The target is small ribosomal subunit protein bS16, from Bacteria.

Target sequence: MAVRIRLRRMGRKKRPFYRIVAADSRSPRDGRFIETLGTYNPLEEPASVEIQEERIFYWLQNGAQPTQTVKNLLRRKGLWLKWDLMKHGAAPEKIEEEFKKWEALQVERQKRLEAKKAQASRQTEDKAEEKAAEEQTNSEAQEA

Starting binder, a 63-residue minibinder: GEEMEKEVEELYQIFKKEDEDVRIKYLVLNELYEDGGAKDEDYVDFLEFFLAYLRRKEKEKNQ

Modelled complex:
Amino acid sequence: MAVRIRLRRMGRKKRPFYRIVAADSRSPRDGRFIETLGTYNPLEEPASVEIQEERIFYWLQNGAQPTQTVKNLLRRKGLWLKWDLMKHGAAPEKIEEEFKKWEALQVERQKRLEAKKAQASRQTEDKAEEKAAEEQTNSEAQEA
Amino acid sequence: GEEMEKEVEELYQIFKKEDEDVRIKYLVLNELYEDGGAKDEDYVDFLEFFLAYLRRKEKEKNQ
Repeated sequence: MAVRIRLRRMGRKKRPFYRIVAADSRSPRDGRFIETLGTYNPLEEPASVEIQEERIFYWLQNGAQPTQTVKNLLRRKGLWLKWDLMKHGAAPEKIEEEFKKWEALQVERQKRLEAKKAQASRQTEDKAEEKAAEEQTNSEAQEA
Repeated sequence: GEEMEKEVEELYQIFKKEDEDVRIKYLVLNELYEDGGAKDEDYVDFLEFFLAYLRRKEKEKNQ
């Protein structure tokens, strides 16, 4: 029996919501599944991802194949890193150490993204201020 | 259909490196189409998000 880890659509209208499930690869996407392993809510900002870590690793250790989407969700949570370390026999202490390093890198990445957005916003505000000042100067010249 | 899938793939190639949320939402849509479970609402939800994203990026580049 080949097991896939894939998304299952919940909600149907303007409220997309997904479960991450282990299912037999022969089962239809809307059909039977074996176990719920997490959720993905794309409507939150940032998007909410919840994963049952012990259960996801159980299935991965038993040869379950995640879809590309599930791999990216695991990477977003640092769990694909943990899995890679587990596959290579790393001790739990080493896994936690590397995961904390990864978390620190995410904080730095977020800081750079926010700094880049702030710089772009400042440039936009500076251009708007220059244009407003030019318009003000021209109006004053006409009145004078 | 096939025309919609190609347009979505082209947009994905443009923005996949810039934003993780764009990449993941595209992958979700693609997975649903590959399994035959995609609905018009899934595509509309992605387009609405993506149009808002593109409008924001245009402001960042031109202003």

Every structure and every outcome below is a model's prediction; none of it has been measured in an experiment.

## Mutant 1: Val28→Ile

Val28 sits on the binder's helix 2, against the target's Leu7, Tyr18 and Tyr40. The swap adds one carbon to a side chain that stays greasy. Does the Val28→Ile mutant bind the target less well than the running best, which for now is the starting design?

Result: Yes, it is predicted to bind less well, so the starting design stays. The model gives no reliable placement for Ile28, so its contacts can't be read. One possible reason is that the spot has little room for a larger side chain.

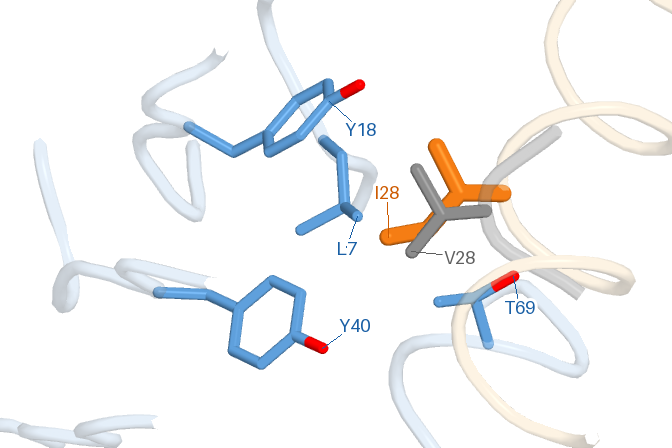
Val28→Ile on the binder, old side chain gray and new one orange, with the target's Leu7, Tyr18, Tyr40 and Thr69 in blue. Each close-up shows one of several predicted models, with close polar atoms joined by dashes; some don't hold up in repeat predictions, and the text doesn't count them.

## Mutant 2: Glu31→Arg

Glu31, also on helix 2, is busy. Its side chain forms a salt bridge with the target's Arg29 and hydrogen bonds to Thr67, Thr69 and the backbone of Leu7. The swap turns a negative charge into a positive one. Does Glu31→Arg confer improved recognition of the target?

Result: No, predicted recognition worsens by a large margin, and the running best is unchanged. Arg31 has no dependable modelled position. The likely trouble is charge: an arginine here would face the target's Arg29, and like charges repel.

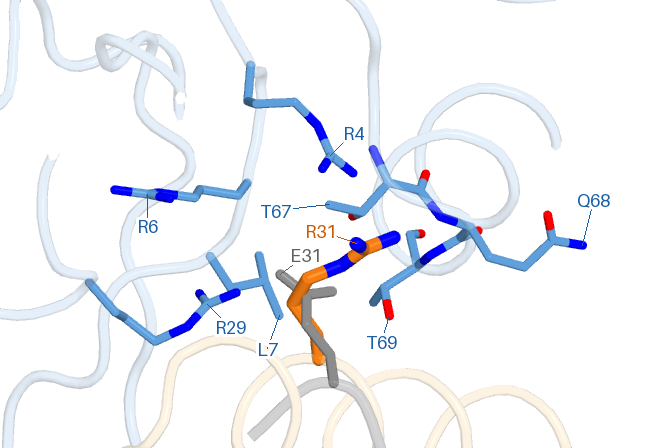
Glu31→Arg, laid onto the earlier design's pose, with the target's Arg4, Arg6, Leu7, Arg29, Thr67, Gln68 and Thr69.

## Mutant 3: Glu31→Gln

This is the same position on the same running best, so Glu31 again starts with its salt bridge to Arg29 and its hydrogen bonds to Thr67, Thr69 and Leu7's backbone. Glutamine is close to glutamate in size and still polar, but carries no charge. Is the Glu31→Gln mutant predicted to be the better binder here?

Result: No, it is predicted worse, and the running best holds its place. The model is unsure where Gln31 goes. Since size and polarity are nearly kept, the lost negative charge opposite Arg29 is the likely cost.

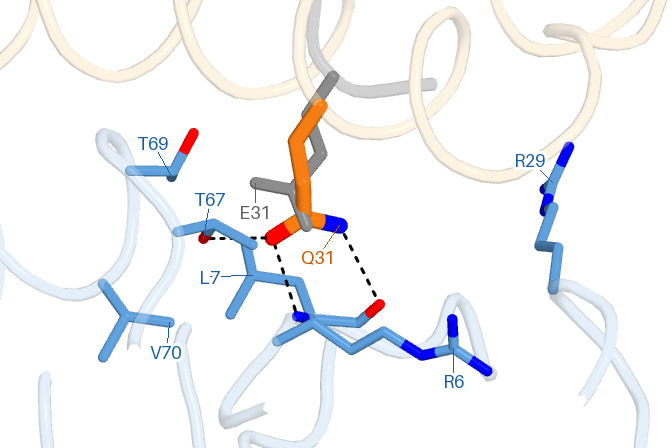
Glu31→Gln, with the target's Arg6, Leu7, Arg29, Thr67, Thr69 and Val70.

## Mutant 4: Glu31→Ala with Asp45→Val

Two swaps arrive together. Glu31 has the contacts just described. Asp45, on helix 3, rests against the target's Pro16. Alanine cuts the first side chain to a stub, and valine makes the second greasy. Suppose someone swapped in both. Would that be an upgrade for binding?

Result: No, it is a predicted downgrade, and a large one, so the running best stays. Neither new residue has a trustworthy placement. Both swaps remove a negative charge from a binder facing several arginines, but this mutant can't say which one does the harm.

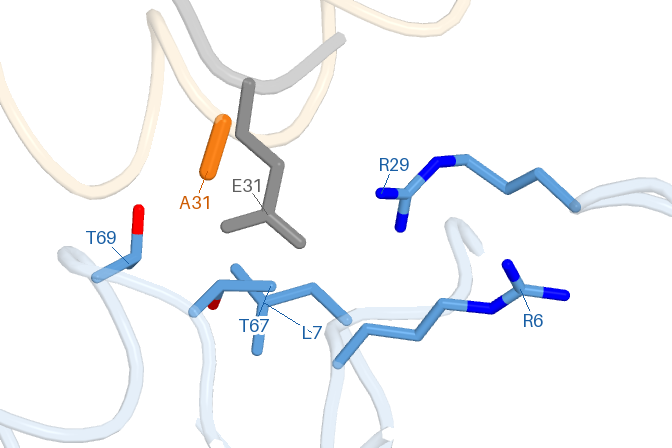
Glu31→Ala, laid onto the earlier design's pose, with the target's Arg6, Leu7, Arg29, Thr67 and Thr69.

## Mutant 5: Gln63→Val

Gln63 is the binder's last residue, in a loop, where it touches the target's Thr124. The swap trades a polar side chain for a small greasy one. So if I introduce Gln63→Val, does binding go down?

Result: No, it is predicted to hold steady, and the running best is kept. Val63 touches Gln123 instead of Thr124. One light contact replaces another at the chain's end, which probably adds little to binding either way.

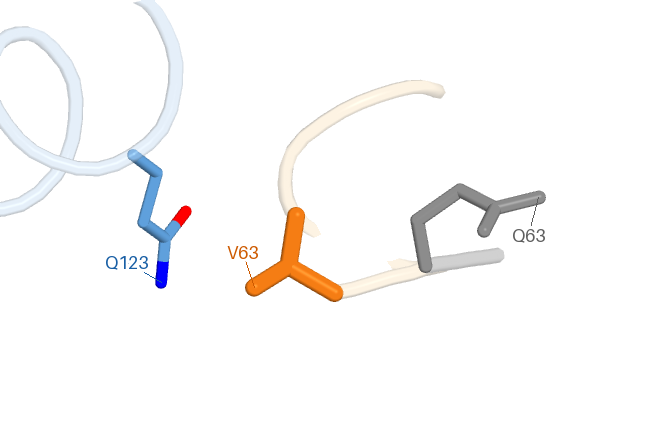
Gln63→Val, with the old binder laid onto the new pose and the target's Gln123 shown.

## Mutant 6: Asp21→Leu

Asp21, near the start of helix 2, forms a salt bridge with the target's Arg76. It also lies near Glu45, whose charge matches its own. Leucine would end both the attraction and the repulsion. Does the Asp21→Leu mutant bind the target less well than the running best?

Result: Yes, far less well by prediction, so the running best remains. Leu21 can't be placed with confidence. A greasy side chain probably suits this charged neighborhood poorly, and it has nothing to offer Arg76 in place of the salt bridge.

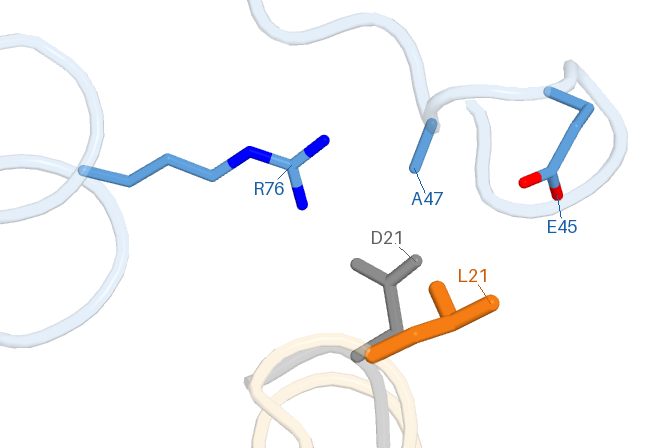
Asp21→Leu, laid onto the earlier design's pose, with the target's Glu45, Ala47 and Arg76.

## Mutant 7: Val28→Tyr with Asp35→Glu

Both swaps are on helix 2. Val28 lies against the target's Leu7, Tyr18 and Tyr40, while Asp35 forms a salt bridge with Arg29. Tyrosine is far bulkier than valine; glutamate keeps aspartate's charge on a longer side chain. Does the pair confer improved recognition of the target?

Result: No, predicted recognition worsens, and the running best stands. Neither new side chain has a clear position. Tyrosine's bulk is a plausible problem, as isoleucine also did poorly at 28, but the two swaps are not separated here.

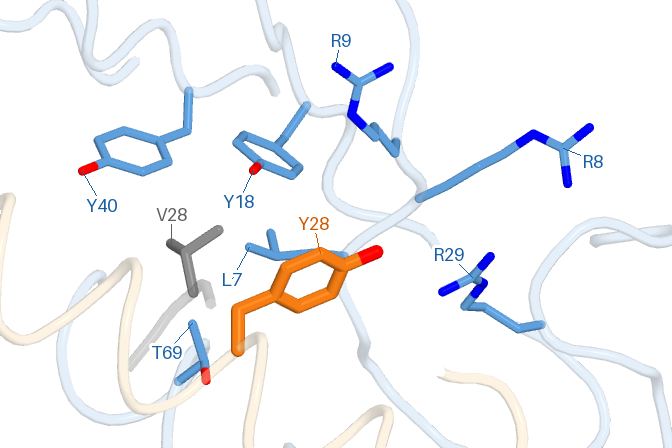
Val28→Tyr, with the target's Leu7, Arg8, Arg9, Tyr18, Arg29, Tyr40 and Thr69.

## Mutant 8: Leu27→Tyr

Leu27, in the middle of helix 2, lies against Gln68, Thr69 and Asn72 on a target helix, and its backbone hydrogen-bonds to Thr69. The swap brings in a large aromatic ring with a hydroxyl group. Is the Leu27→Tyr mutant predicted to be the better binder here?

Result: No, it is predicted worse, and the starting design is still the running best. The model does not settle on a position for Tyr27. The ring may simply be too big for a place where leucine already fits between two helices.

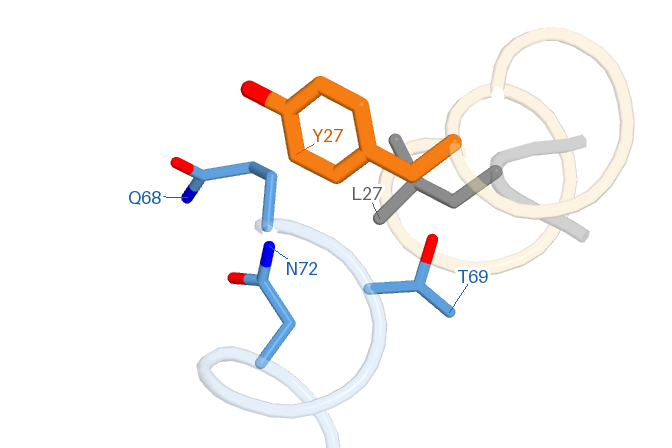
Leu27→Tyr, with the target's Gln68, Thr69 and Asn72.

## Mutant 9: Lys25→Arg

Lys25, on helix 2, rests against the target's Pro42, a loop residue. Arginine keeps the positive charge but has a larger, flatter end group. Suppose someone swapped in Lys25→Arg. Would that be an upgrade for binding?

Result: Yes, a large predicted upgrade, and this mutant becomes the running best. Arg25 still touches Pro42. Elsewhere, Ile24 now reaches Asn72, Asp21 is no longer close to Glu45, and Gln63 lets go of Thr124. These changes are small, and the contacts don't really explain so large a gain.

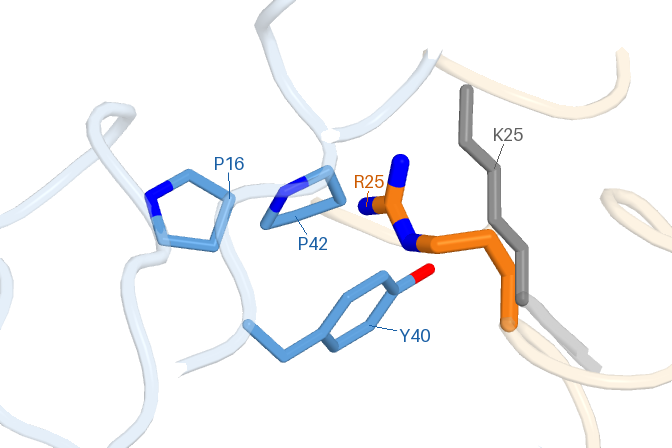
Lys25→Arg, with the target's Pro16, Tyr40 and Pro42.

## Mutant 10: Arg25→Ile

The new Arg25 lies against the target's Pro42. This swap removes its charge and leaves a shorter, greasy side chain. So if I introduce Arg25→Ile, does binding go down?

Result: No, it is predicted to go up, and this mutant is the new running best. Ile25 keeps the contact with Pro42, and an uncharged, greasy side chain plausibly suits a proline better. Around it, Asp21 gains a hydrogen bond to Ala47's backbone, Ile24 touches Arg76, and Asp40 forms a salt bridge with Arg29. In exchange, Arg23 loses its hydrogen bond to Asn72, Val28 leaves Leu7, and Glu31 gives up Leu7's backbone.

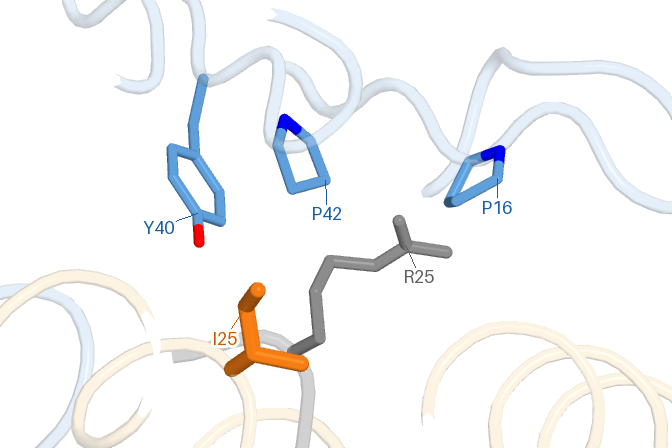
Arg25→Ile, with the target's Pro16, Tyr40 and Pro42.

## Mutant 11: Asp21→Ser with Leu27→Ser

Asp21 now has a salt bridge with Arg76 and a hydrogen bond to Ala47's backbone. Leu27 lies against Gln68, Thr69 and Asn72. Both become serine, which is small, polar and uncharged. Does this double mutant bind the target less well than the running best?

Result: No, just as well by prediction, though with no gain to carry forward. Ser21 has no lasting contact with the target, while Ser27 hydrogen-bonds to Thr69 and Asn72. Those new bonds may offset what is lost at 21, but the pair can't prove it.

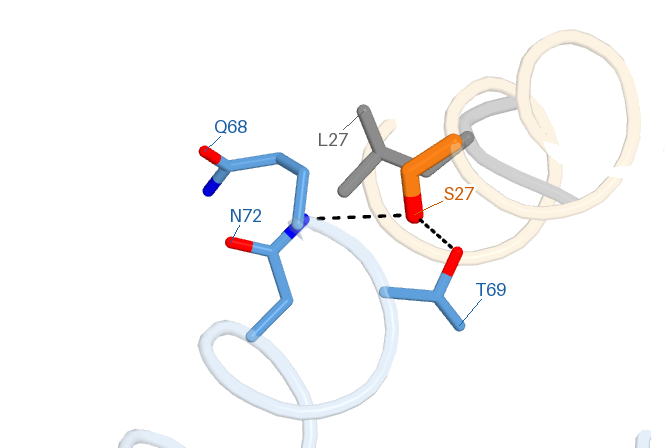
Leu27→Ser, with the target's Gln68, Thr69 and Asn72.

## Mutant 12: Asp42→Leu

Asp42, on helix 3, forms a salt bridge with the target's Arg29 but also sits near Asp30, another negative charge. Leucine is neutral and greasy. Does Asp42→Leu confer improved recognition of the target?

Result: No, predicted recognition worsens, so the Ile25 design remains the running best. Leu42 touches Arg9, and Glu20 loses its salt bridge with Arg76. Leucine can't pair with Arg29's charge, which is a plausible cost.

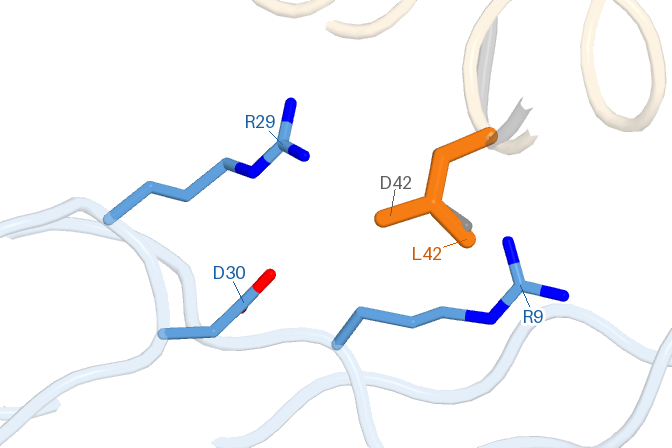
Asp42→Leu, with the target's Arg9, Arg29 and Asp30.

## Mutant 13: Asp40→Glu

Asp40, in the loop before helix 3, forms a salt bridge with the target's Arg29. Glutamate has the same charge on a side chain one carbon longer. Is the Asp40→Glu mutant predicted to be the better binder here?

Result: No, it is predicted comparable, and the running best is kept. Glu40 makes no lasting contact, but Glu31 forms a salt bridge with Arg29 instead, which may be why little changes. Leu32 and Asp35 drift off Arg29, and Glu20 loses its salt bridge with Arg76.

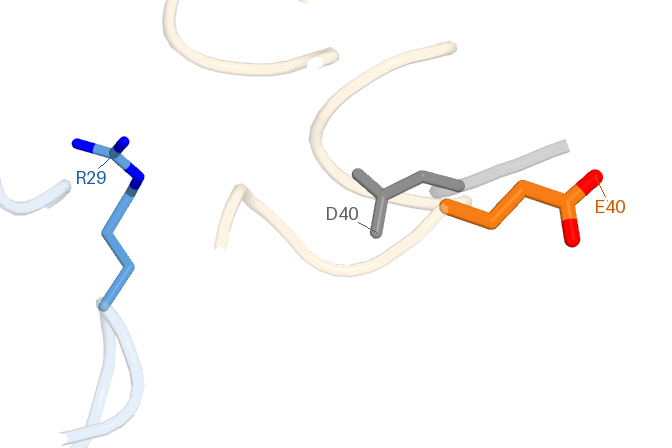
Asp40→Glu, with the target's Arg29.

## Mutant 14: Asp21→Gln with Val28→Gln

Asp21 has its salt bridge with Arg76 and its hydrogen bond to Ala47's backbone; Val28 touches Tyr18. Both become glutamine, which is polar and uncharged. Suppose someone swapped in the pair. Would that be an upgrade for binding?

Result: No, it is a large predicted downgrade, and the running best stays. Gln21 hydrogen-bonds to Tyr40 and Arg76, and Gln28 touches Leu7 and Tyr18, so contacts remain. But Glu20 loses Arg76 and Ile24 loses Tyr40. A lost charge at 21 and a polar group in a greasy spot at 28 could each hurt; the pair doesn't separate them.

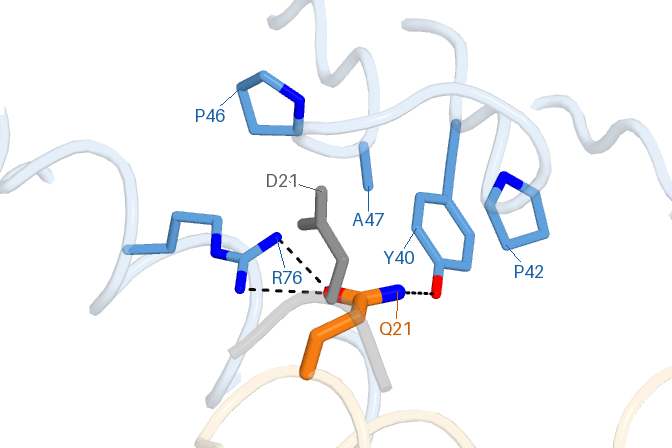
Asp21→Gln, with the target's Tyr40, Pro42, Pro46, Ala47 and Arg76.

## Mutant 15: Glu20→Asp

Glu20, at the start of helix 2, forms a salt bridge with the target's Arg76. Aspartate keeps the charge on a shorter side chain. So if I introduce Glu20→Asp, does binding go down?

Result: No, it is predicted to hold steady, and the running best is unchanged. Asp20 pairs with Arg109 instead, while Ile24 loses Asn72 and Arg76. Trading one arginine for another keeps a charge pair, which may explain the draw.

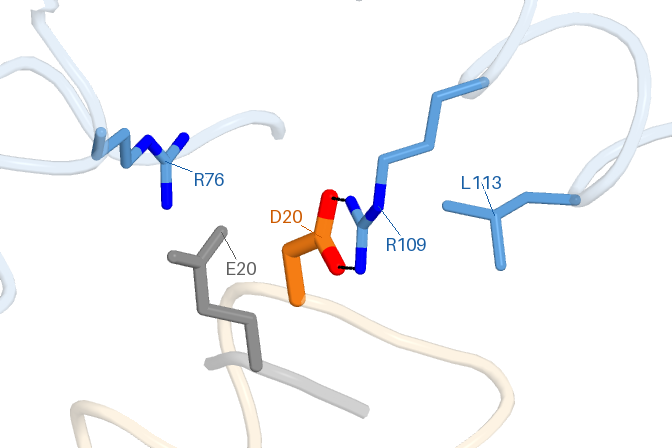
Glu20→Asp, with the target's Arg76, Arg109 and Leu113.

## Mutant 16: Glu31→Leu

In the running best, Glu31 hydrogen-bonds to the target's Thr67 and Thr69, including Thr69's backbone. Leucine is of similar size but greasy. Does the Glu31→Leu mutant bind the target less well than the running best?

Result: Yes, far less well by prediction, and the running best holds. Leu31 has no reliable position. Its side chain can't form hydrogen bonds, so the threonines probably lose their partner.

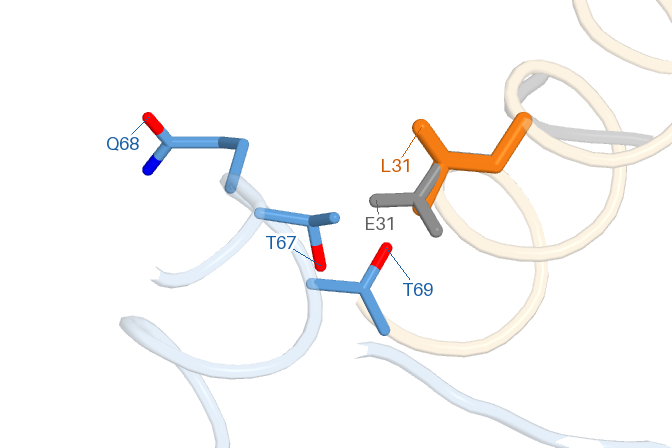
Glu31→Leu, with the target's Thr67, Gln68 and Thr69.

## Mutant 17: Ile25→Met with Asp42→Leu

Ile25 lies against the target's Pro42. Asp42 has its salt bridge with Arg29 and its uneasy neighbor Asp30. Methionine is greasy like isoleucine but unbranched; leucine at 42 has been seen before, beside Ile25. Does the pair confer improved recognition of the target?

Result: Yes, predicted recognition improves, and this mutant becomes the running best. Met25 stays on Pro42, Leu42 touches Arg9 and Arg29, and Tyr53 reaches Glu45, though Asp35 loses its salt bridge with Arg29. Leucine at 42 fared worse beside Ile25, so the partner seems to matter. Met25 is never tried alone, and the contacts don't settle why the pair works.

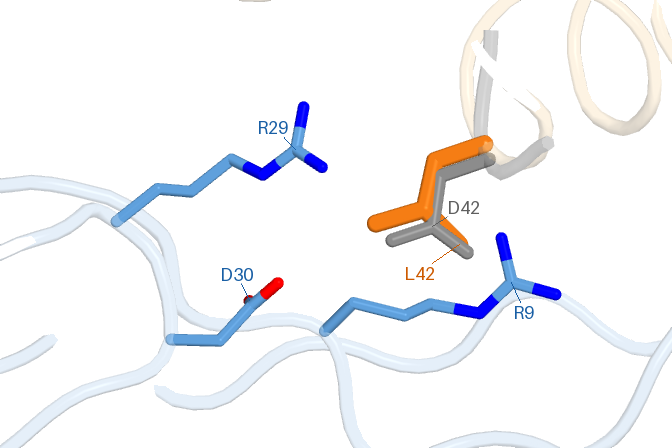
Asp42→Leu, with the target's Arg9, Arg29 and Asp30.

## Mutant 18: Arg56→Tyr

Arg56, on helix 3, forms a salt bridge with the target's Glu45. Tyrosine is aromatic and uncharged. Is the Arg56→Tyr mutant predicted to be the better binder here?

Result: No, it is predicted worse, and the running best stays. Tyr56 only grazes Glu45, and nearby Tyr53 loses its contact there too. The likely reason is that tyrosine has no positive charge to pair with Glu45.

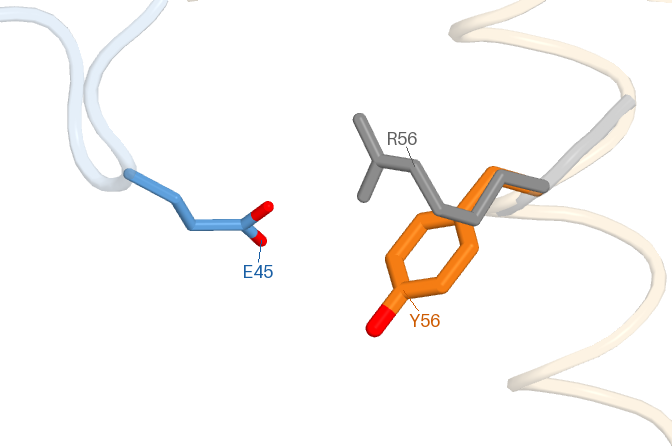
Arg56→Tyr, with the target's Glu45.

## The overall best

The best design is the Met25 and Leu42 mutant, predicted far better than the start. It differs from it by two swaps, Lys25→Met and Asp42→Leu.

Final binder: GEEMEKEVEELYQIFKKEDEDVRIMYLVLNELYEDGGAKDELYVDFLEFFLAYLRRKEKEKNQ

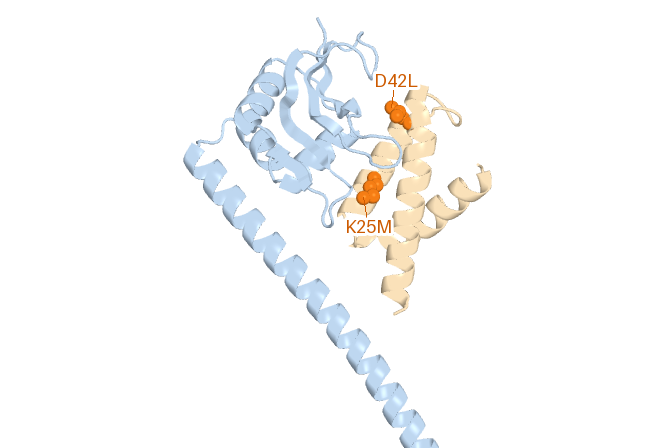
The whole final complex, target pale blue and binder pale orange, with the side chains that differ from the start as orange spheres.

## What this target wants from a binder

The predictions favor a binder whose helix 2 carries much of the interface. At 25, facing Pro42, they favor a greasy, uncharged side chain: isoleucine beats arginine, which beats lysine, and methionine does well alongside Leu42. At 31, they favor glutamate, which can meet both Arg29 and the threonines; arginine, glutamine and leucine all do worse there.

At 28, keep valine, since nothing larger or more polar helps, though two of those tests include a second swap. At 27, leucine works and tyrosine does not; serine is tolerated alongside Ser21. Near Arg76, acidic residues suit 20 and 21, and leucine at 21 is one to avoid. Around Arg29, a negative charge at 40 can be aspartate or glutamate.

On helix 3, keep a positive charge at 56 for Glu45. Treat 42 together with 25, because leucine there loses beside Ile25 but belongs to the winning pair with Met25. Phe46 and Phe49 lie against Pro16, Tyr18, Pro42 and Leu43 in the final model, but no swap tests them. The last residue, 63, appears to matter little.